# Questions at a Phosphatase Surface: Replacements in a Three-Helix Contact

The target is a protein-tyrosine-phosphatase from the PVC group of bacteria, and the binder is a 68-residue minibinder. Every structure and binding effect described here is computed, not measured.

Target sequence: MKPQPKQILFVCTGNTCRSPMAEYILRARLGPDPAWQVASAGVAAAKGFPASATAIQVCNELNVDLRPHRSQPVSRELLAASRWIIAMTAGHRDHLVQLYPPTAPRIRLLKSFGFSEGFGDIPDPIGGAVEVYRTVRNQIESALSDLILFLMEQDGRRESGKEHKQ

Starting binder sequence: MSLLEELLKAMEEHDNPNEIMRLLYLAVRRGELTVEEARRLARIAREAYKYGDREEAVRRAREIIESR

Predicted starting complex, target first:
């Protein structure tokens, strides 16, 4: 039986702003041959809602199309399927640990992957002007660059026995 | 054109940061870059995208690639 791709799960509150932006930007940066599947969910999300219009707008500026996104709640099944669970804030992390304690070793904050000082939360843009959404998107984008470098180190394909014939 | 040549071209054009990161990821997977080299190149690309000095970014990236 073939091994399944490893999954990265982004978690925020409603799964209509921060975590869908992270999901779609990362998927675009990994490209069409992903060692990783990407998903997102919310700790207080209803199922089936699109990303906010402003989140869609600011991601379109990066040529990342959020329109296909539909919100979903965090579930035991999503968590069990996920190699890494990436929380937008310490509050989201703490909430997940409280509700699903065995997942704690696999939870990381999105801003924790950098080598620079200044770890922190990704702020909630809800209620803000479009420029607040752009600032949040830029923070997500920057943190995702560091996450990708972390995934490169976790991905054994760099050192795999696969031949160059591909 | 090699992946590293595609990377330098993408950085020169300031095309799309998603494309630059994708090329770096692919180059590491193919063994054409180490993770450390990719991290340095990603930092250069991120700074050029944010501050707009593409010619200097390409020059610095080329030096890293050619010093290997």
């Amino acid at each position: 039986m073939k091994p399944q791709p490893k999954q990265i799960l982004f978690v925020c509150t409603g799964n209509t702003c921060r975590s869908p932006m992270a999901e779609y930007i990362l998927r675009a940066r990994l490209g069409p041959d992903p060692a990783w599947q990407v998903a997102s969910a919310g700790v207080a999300a209803a199922k089936g809602f699109p990303a906010s219009a402003t989140a869609i707008q600011v991601c379109n500026e990066l040529n990342v199309d959020l329109r296909p996104h539909r919100s979903q709640p965090v579930s035991r099944e999503l968590l069990a399927a996920s190699r890494w669970i990436i929380a937008m804030t310490a509050g989201h992390r703490d909430h997940l640990v409280q509700l699903y304690p065995p997942t704690a070793p696999r939870i990381r904050l999105l801003k924790s992957f950098g080598f620079s000082e200044g770890f922190g939360d990704i702020p909630d843009p809800i209620g803000g002007a479009v420029e607040v959404y752009r600032t949040v998107r830029n923070q997500i984008e920057s943190a995702l660059s560091d996450l990708i470098l972390f995934l490169m180190e976790q991905d054994g394909r760099r050192e795999s026995g696969k031949e160059h014939k591909q | 054109m090699s992946l590293l040549e595609e990377l330098l071209k993408a950085m020169e054009e300031h095309d799309n940061p998603n494309e630059i990161m994708r090329l770096l990821y692919l180059a590491v997977r193919r063994g054409e870059l180490t993770v450390e080299e990719a991290r340095r190149l990603a930092r250069i690309a991120r700074e050029a995208y944010k501050y707009g000095d593409r010619e200097e970014a390409v020059r610095r990236a080329r030096e890293i690639i050619e010093s290997r």

## Helix 2

Q: Predict the consequence of R22K and V28I, both in helix 2 of the binder, for target engagement.

A: Probably weaker engagement, so the starting design remains the running best. R22K keeps the positive charge on a differently shaped side chain, while V28I adds a little greasy bulk. Neither the start nor this mutant is placed reliably on the target, so no contact can be read before or after, and the loss stays unexplained.

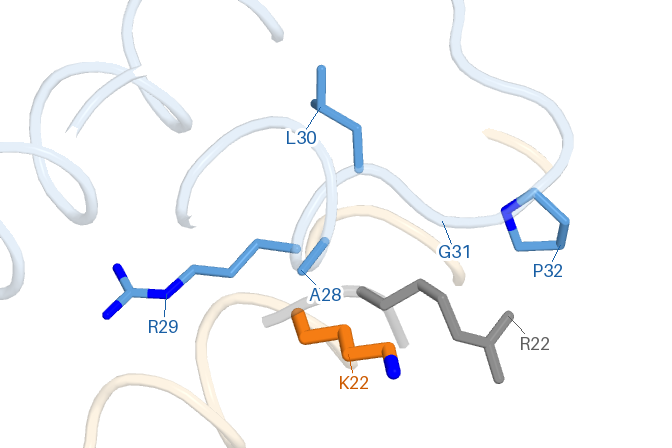
Close-up of R22K, with the old side chain gray, the new one orange and the target's A28, R29, L30, G31 and P32 in blue. These views use one predicted model apiece and draw its polar contacts as dashes; the description keeps to bonds found in a majority of the models.

Q: For binding to the target, is the mutant carrying N18Q and R29Y, also in helix 2, an upgrade or a downgrade?

A: A predicted downgrade; the starting design stays in place. N18Q lengthens a polar side chain, and R29Y trades a positive charge for an aromatic ring. The modelled position of the binder is too uncertain to say what either residue touches, so the two effects cannot be separated.

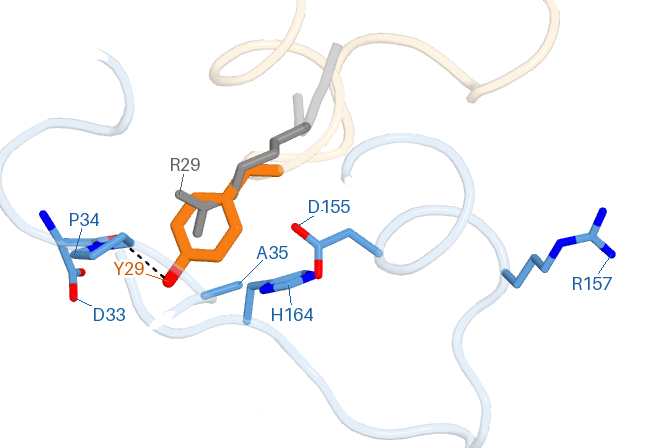
Close-up of R29Y, with the target's D33, P34, A35, D155, R157 and H164.

## Helix 3, and Helix 2 Again

Q: How would V35Y and R39M, in helix 3, change the binder's engagement with the target?

A: They are predicted to weaken it, and neither is kept. V35Y puts a large ring where a small greasy side chain was, and R39M removes a positive charge. With no trustworthy docking for either design, which change matters more is an open question.

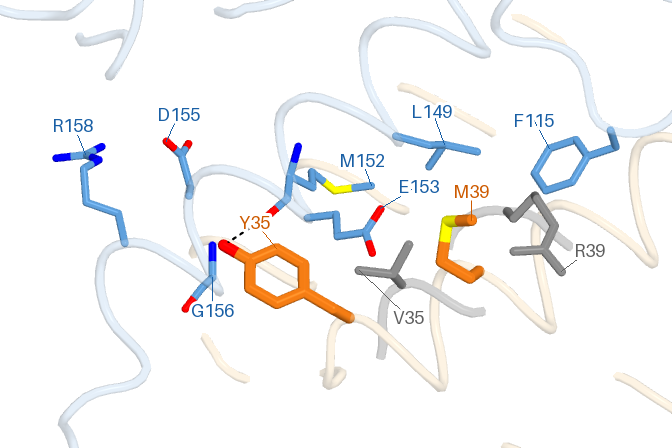
Close-up of V35Y and R39M, with the target's F115, L149, M152, E153, D155, G156 and R158.

Q: Do R22Y and R30V in helix 2, together with A38L in helix 3, strengthen the binding of the binder to the target?

A: No, predicted binding gets weaker, and the start is still the running best. This mutant gives up two positive charges and enlarges a small side chain. Its contacts cannot be assigned with any assurance, so the result belongs to the trio as a whole.

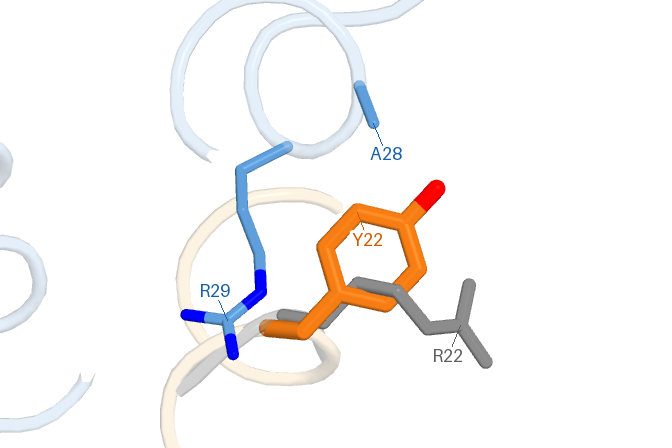
Close-up of R22Y, with the old binder laid onto the new pose and the target's A28 and R29.

Q: Predict the consequence of N18P and M21I, in helix 2, for target engagement.

A: Probably weaker engagement; both replacements are dropped. Proline has no backbone NH to offer a hydrogen bond and often disturbs a helix, depending on where it falls. M21I exchanges a flexible greasy side chain for a branched one. The model gives no dependable interface here, so those are general cautions, not a diagnosis.

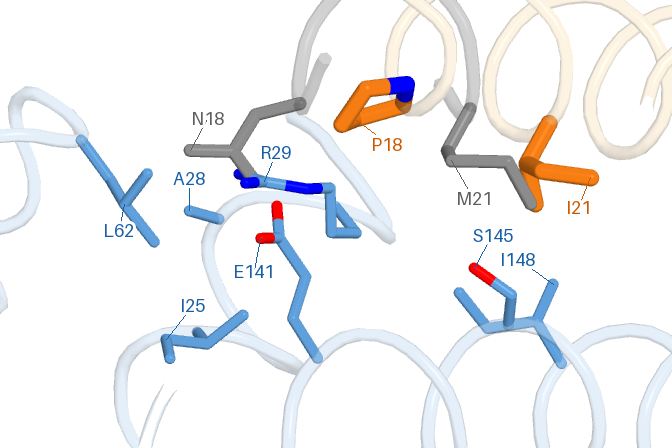
Close-up of N18P and M21I, with the target's I25, A28, R29, L62, E141, S145 and I148.

Q: For binding to the target, is the mutant with M21Q and L24I, again in helix 2, an upgrade or a downgrade?

A: A downgrade, by prediction, and the starting design holds. M21Q makes a greasy position polar, whereas L24I only reshapes a greasy one. The arrangement of the two proteins remains unresolved, so the contacts cannot say which replacement costs more.

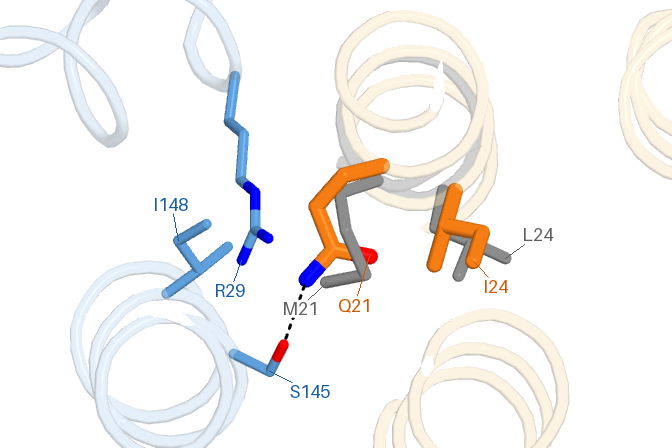
Close-up of M21Q and L24I, with the target's R29, S145 and I148.

Q: How would V35L and R39K, in helix 3, change the binder's engagement with the target?

A: They are expected to weaken it, so the running best is unchanged. Both are conservative: V35L stays greasy and R39K stays positive. Similar chemistry does not guarantee a similar fit, but without a credible pose the reason cannot be pinned down.

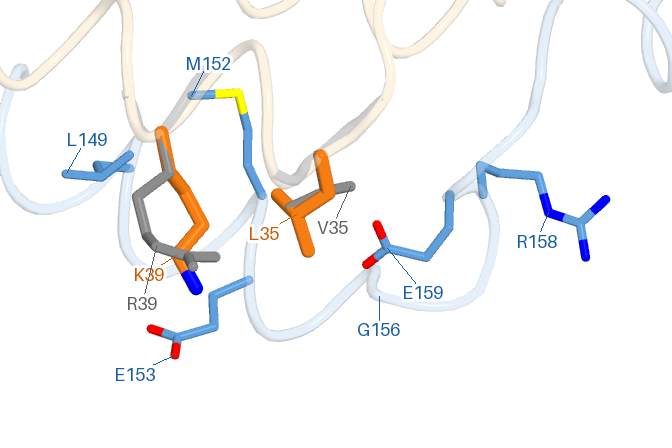
Close-up of V35L and R39K, with the old binder laid onto the new pose and the target's L149, M152, E153, G156, R158 and E159.

## The Start of Helix 2 and the Length of Helix 3

Q: Do P17M, at the start of helix 2, and E37D and A42T, in helix 3, strengthen the binding of the binder to the target?

A: Yes, predicted binding is far stronger, and all three replacements are carried forward. The model now places the binder with confidence. M17 lies lightly against the target's R29, E141 and S145, and T42 rests on target L149, while D37 has no lasting contact. T42's extra bulk may help it reach L149, but the three replacements arrive together and the credit cannot be divided.

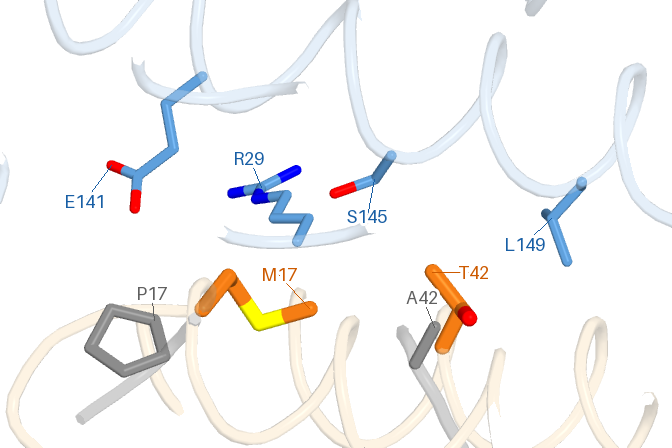
Close-up of P17M and A42T, with the target's R29, E141, S145 and L149.

Q: Predict the consequence of Y51T in helix 3 and E66D in helix 4 for target engagement.

A: Probably stronger engagement, and both replacements join the running best. Neither position has a stable contact with the target, before or after. The contacts therefore do not explain the gain; any benefit would have to be indirect.

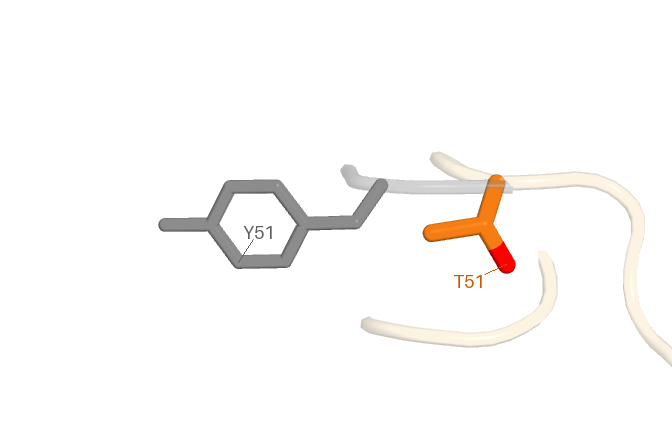
Close-up of Y51T, where no target residue is close enough to be drawn.

Q: For binding to the target, is the mutant with M17P in helix 2 and R46D in helix 3 an upgrade or a downgrade?

A: A large predicted downgrade, so M17 and R46 stay. P17 keeps only a light touch on the target's R29 and E141 and loses S145. R46 had hydrogen bonds to S116 and to the backbone of S142, plus a salt bridge with D146; D46 has none of these. An acid is a poor partner for target D146, but the pairing of replacements leaves the main cause undecided.

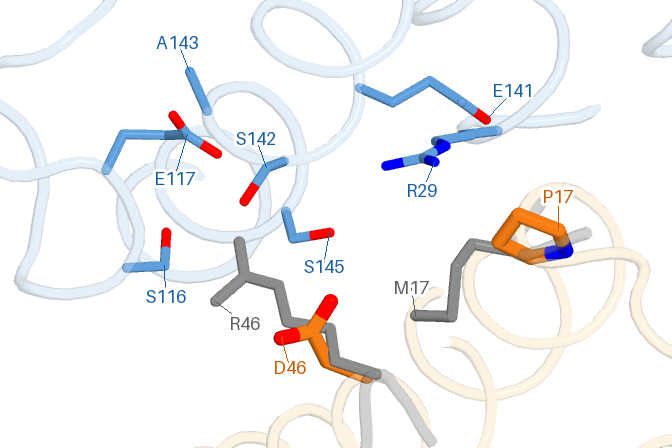
Close-up of R46D and M17P, with the target's R29, S116, E117, E141, S142, A143 and S145.

Q: How would N18D in helix 2 and R39L in helix 3 change the binder's engagement with the target?

A: They are predicted to weaken it severely, and the running best stands. In that design, N18 hydrogen-bonds to target R29 and lies against it, while R39 packs against L149 and forms a salt bridge with E153. The mutant has no reliable pose, so its own contacts are unknown. Leucine cannot replace arginine's charge opposite E153, which may contribute, though N18D changes at the same time.

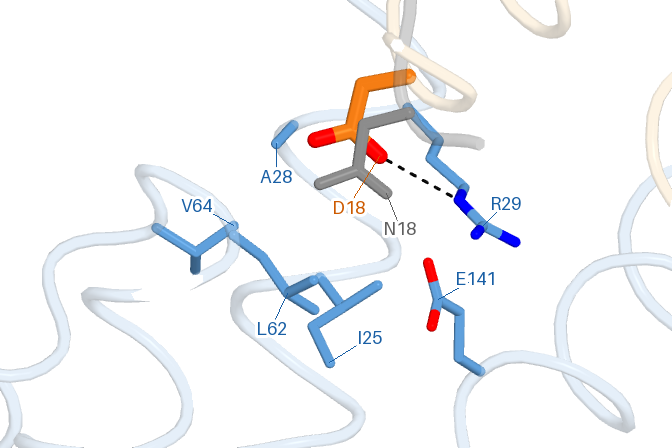
Close-up of N18D, with the target's I25, A28, R29, L62, V64 and E141.

Q: Do V28S in helix 2 and R46D in helix 3 strengthen the binding of the binder to the target?

A: No, predicted binding stays about the same, and neither replacement is adopted. S28 still packs against target M152, as V28 did. D46 again loses the hydrogen bonds to S116 and the S142 backbone and the salt bridge with D146. Those polar contacts may therefore matter less than they appear to, unless V28S offsets their loss. This also makes M17P the likelier source of the earlier large loss with R46D, though not a proven one.

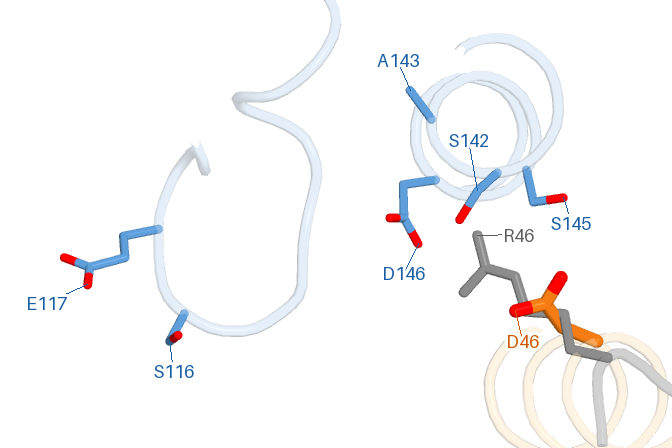
Close-up of R46D, with the target's S116, E117, S142, A143, S145 and D146.

Q: Predict the consequence of R29Y in helix 2 and R39Q in helix 3 for target engagement.

A: Probably much weaker engagement; both arginines are retained. Binder R29 hydrogen-bonds to the backbone of target D33, but Y29 makes only a faint contact with E159. Q39 still packs against L149 yet loses the salt bridge with E153. Losing two positive charges beside an acidic patch is a plausible reason, with the share of each unknown.

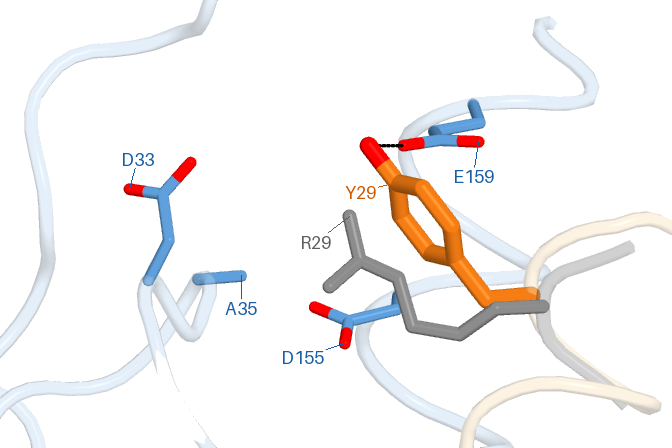
Close-up of R29Y, with the target's D33, A35, D155 and E159.

## The Loop Before Helix 2, and the Helices Beyond It

Q: For binding to the target, is the mutant with H14A, in the loop before helix 2, and I64V, in helix 4, an upgrade or a downgrade?

A: An upgrade, by prediction, and both replacements are carried forward. Neither residue holds a lasting contact with the target in either design. Nearby, however, the binder's N16 now packs against target L62. That may be part of the gain, but the contacts do not show which replacement brings it about.

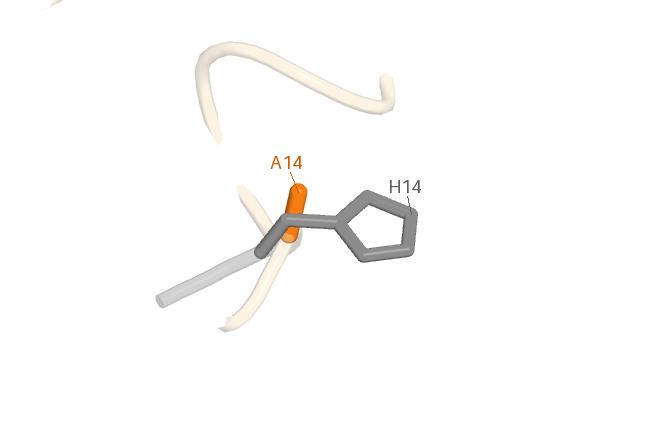
Close-up of H14A, where no target residue is close enough to be drawn.

Q: How would D15P, in the same loop, and R46Q, in helix 3, change the binder's engagement with the target?

A: They are predicted to strengthen it, and both enter the running best. P15 gains a marginal contact with target N63. Q46 gives up R46's hydrogen bonds and its salt bridge with D146, keeping only slight contact with S142 and S145. Contacts are lost overall while the prediction improves, so they do not account for the result.

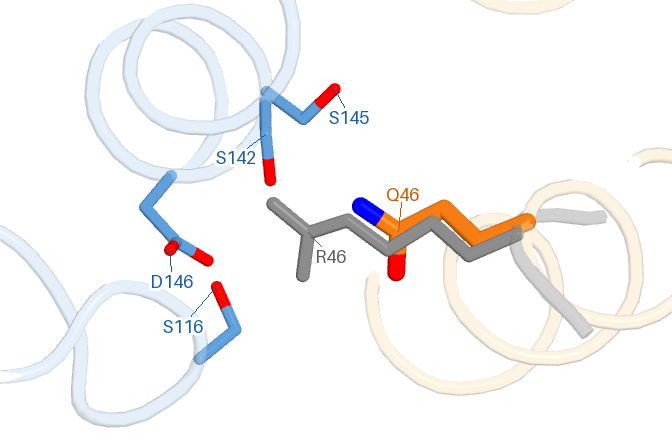
Close-up of R46Q, with the target's S116, S142, S145 and D146.

Q: Do R29E in helix 2 and R43S and Q46Y in helix 3 strengthen the binding of the binder to the target?

A: No, predicted binding gets far weaker, and all three are rejected. Y46 gains hydrogen bonds to S145 and to the backbone of E141, and packs against S142 and S145. Elsewhere, E29 loses R29's hydrogen bond to the D33 backbone and its packing on P34, S43 loses a light touch on F115, and T42 no longer packs on L149. Removing the positive charge at position 29 fits the loss here as it does with R29Y, but three replacements change together.

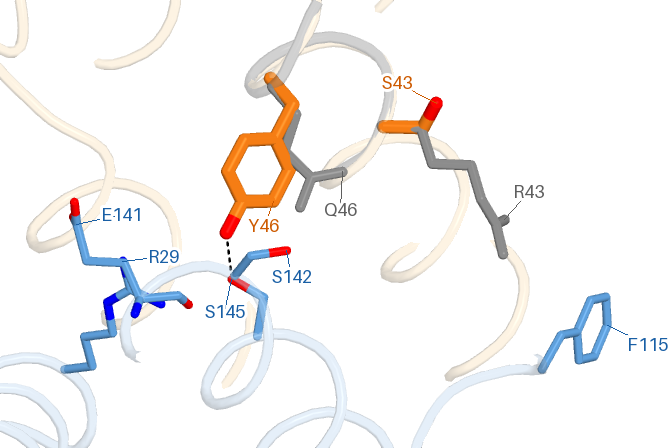
Close-up of Q46Y and R43S, with the target's R29, F115, E141, S142 and S145.

Q: Predict the consequence of M17P in helix 2 and Q46R in helix 3 for target engagement.

A: Probably weaker engagement, so M17 and Q46 remain. P17 packs against target E141, and R46 recovers its hydrogen bond to the S142 backbone and its salt bridge with D146. On contacts alone this mutant looks richer, so they do not explain the loss. It is, though, the second weaker prediction to include M17P.

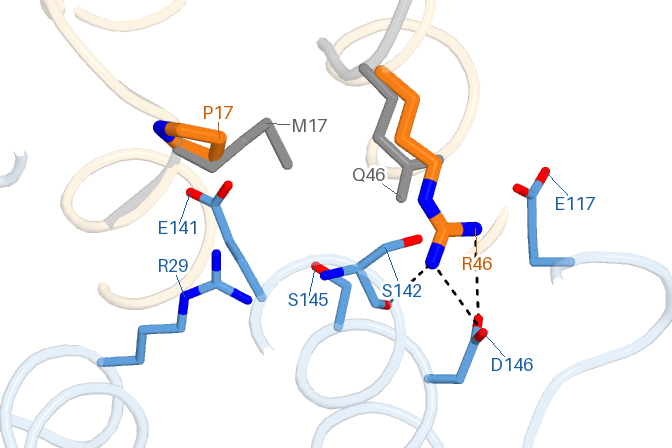
Close-up of Q46R and M17P, with the target's R29, E117, E141, S142, S145 and D146.

Q: For binding to the target, is the mutant with M21V and Y25H, both in helix 2, an upgrade or a downgrade?

A: A large predicted downgrade, and neither is kept. Y25 packs on L30, I148 and M152 and hydrogen-bonds to D155 and the backbone of A35. H25 keeps L30 and M152 and gains packing and a hydrogen bond at D33, but loses the rest. V21 holds R29 and picks up I148 but gives up S145, and binder A38 loses M152. Histidine's smaller, more polar ring may suit this greasy pocket less well, though M21V may share the blame.

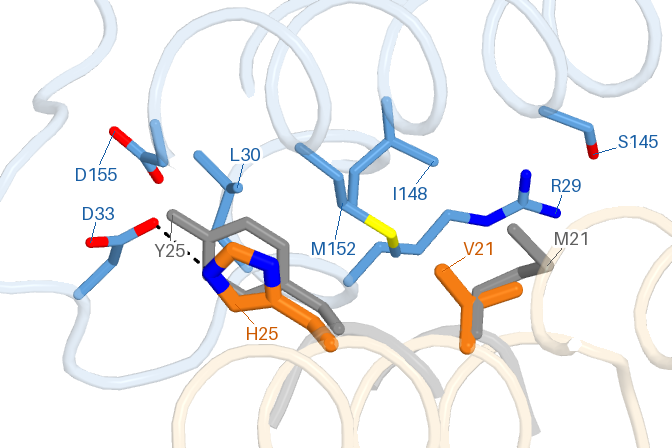
Close-up of Y25H and M21V, with the target's R29, L30, D33, S145, I148, M152 and D155.

The overall best is thus the mutant that added D15P and R46Q. It carries P17M, E37D, A42T, Y51T, E66D, H14A, I64V, D15P and R46Q, and its predicted binding is far stronger than the start's.

Final binder sequence: MSLLEELLKAMEEAPNMNEIMRLLYLAVRRGELTVEDARRLTRIAQEAYKTGDREEAVRRAREVIDSR

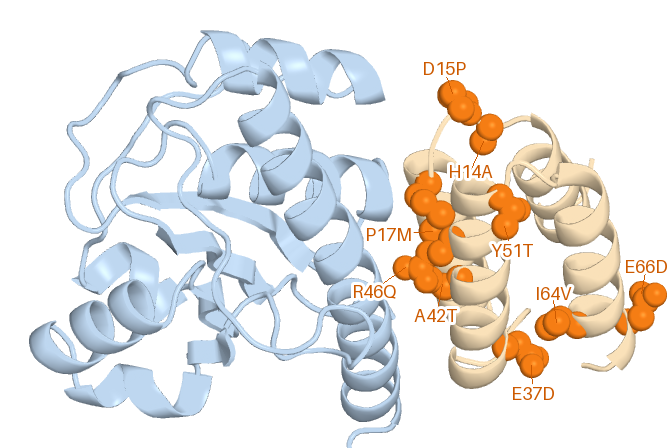
The whole final complex, with the target pale blue, the binder pale orange and the side chains that differ from the start shown as orange spheres.

## What This Target Wants from a Binder

The predictions favor two neighbouring helices that combine greasy packing with well-placed positive charge. In helix 2, Y25 offers an aromatic ring to L30, I148 and M152 and polar contacts to D155 and the A35 backbone. M21 sits against R29 and S145; isoleucine, glutamine and valine there all appear in weaker mutants, always with a partner. N18 serves target R29, and no tested substitute comes out ahead.

Positive charge looks valuable at binder R29, near D33 and P34, and at R39, opposite E153 and beside L149. Every mutant that removes either charge is predicted to be weaker. R39K also accompanies a loss, so charge alone may not be enough, but none of these replacements is tested alone.

In helix 3, small or modest side chains are favored: V35 and A38 against M152, and T42 against L149. The bulkier choices at 35 and 38 appear only in weaker mutants. Position 28 seems more tolerant, since serine comes with little change.

Position 46 carries the clearest warning: extra hydrogen bonds or a salt bridge there do not reliably improve the prediction. The predictions also advise against proline at 17, acid at 29 and histidine at 25, each with the doubt that comes from replacements made together.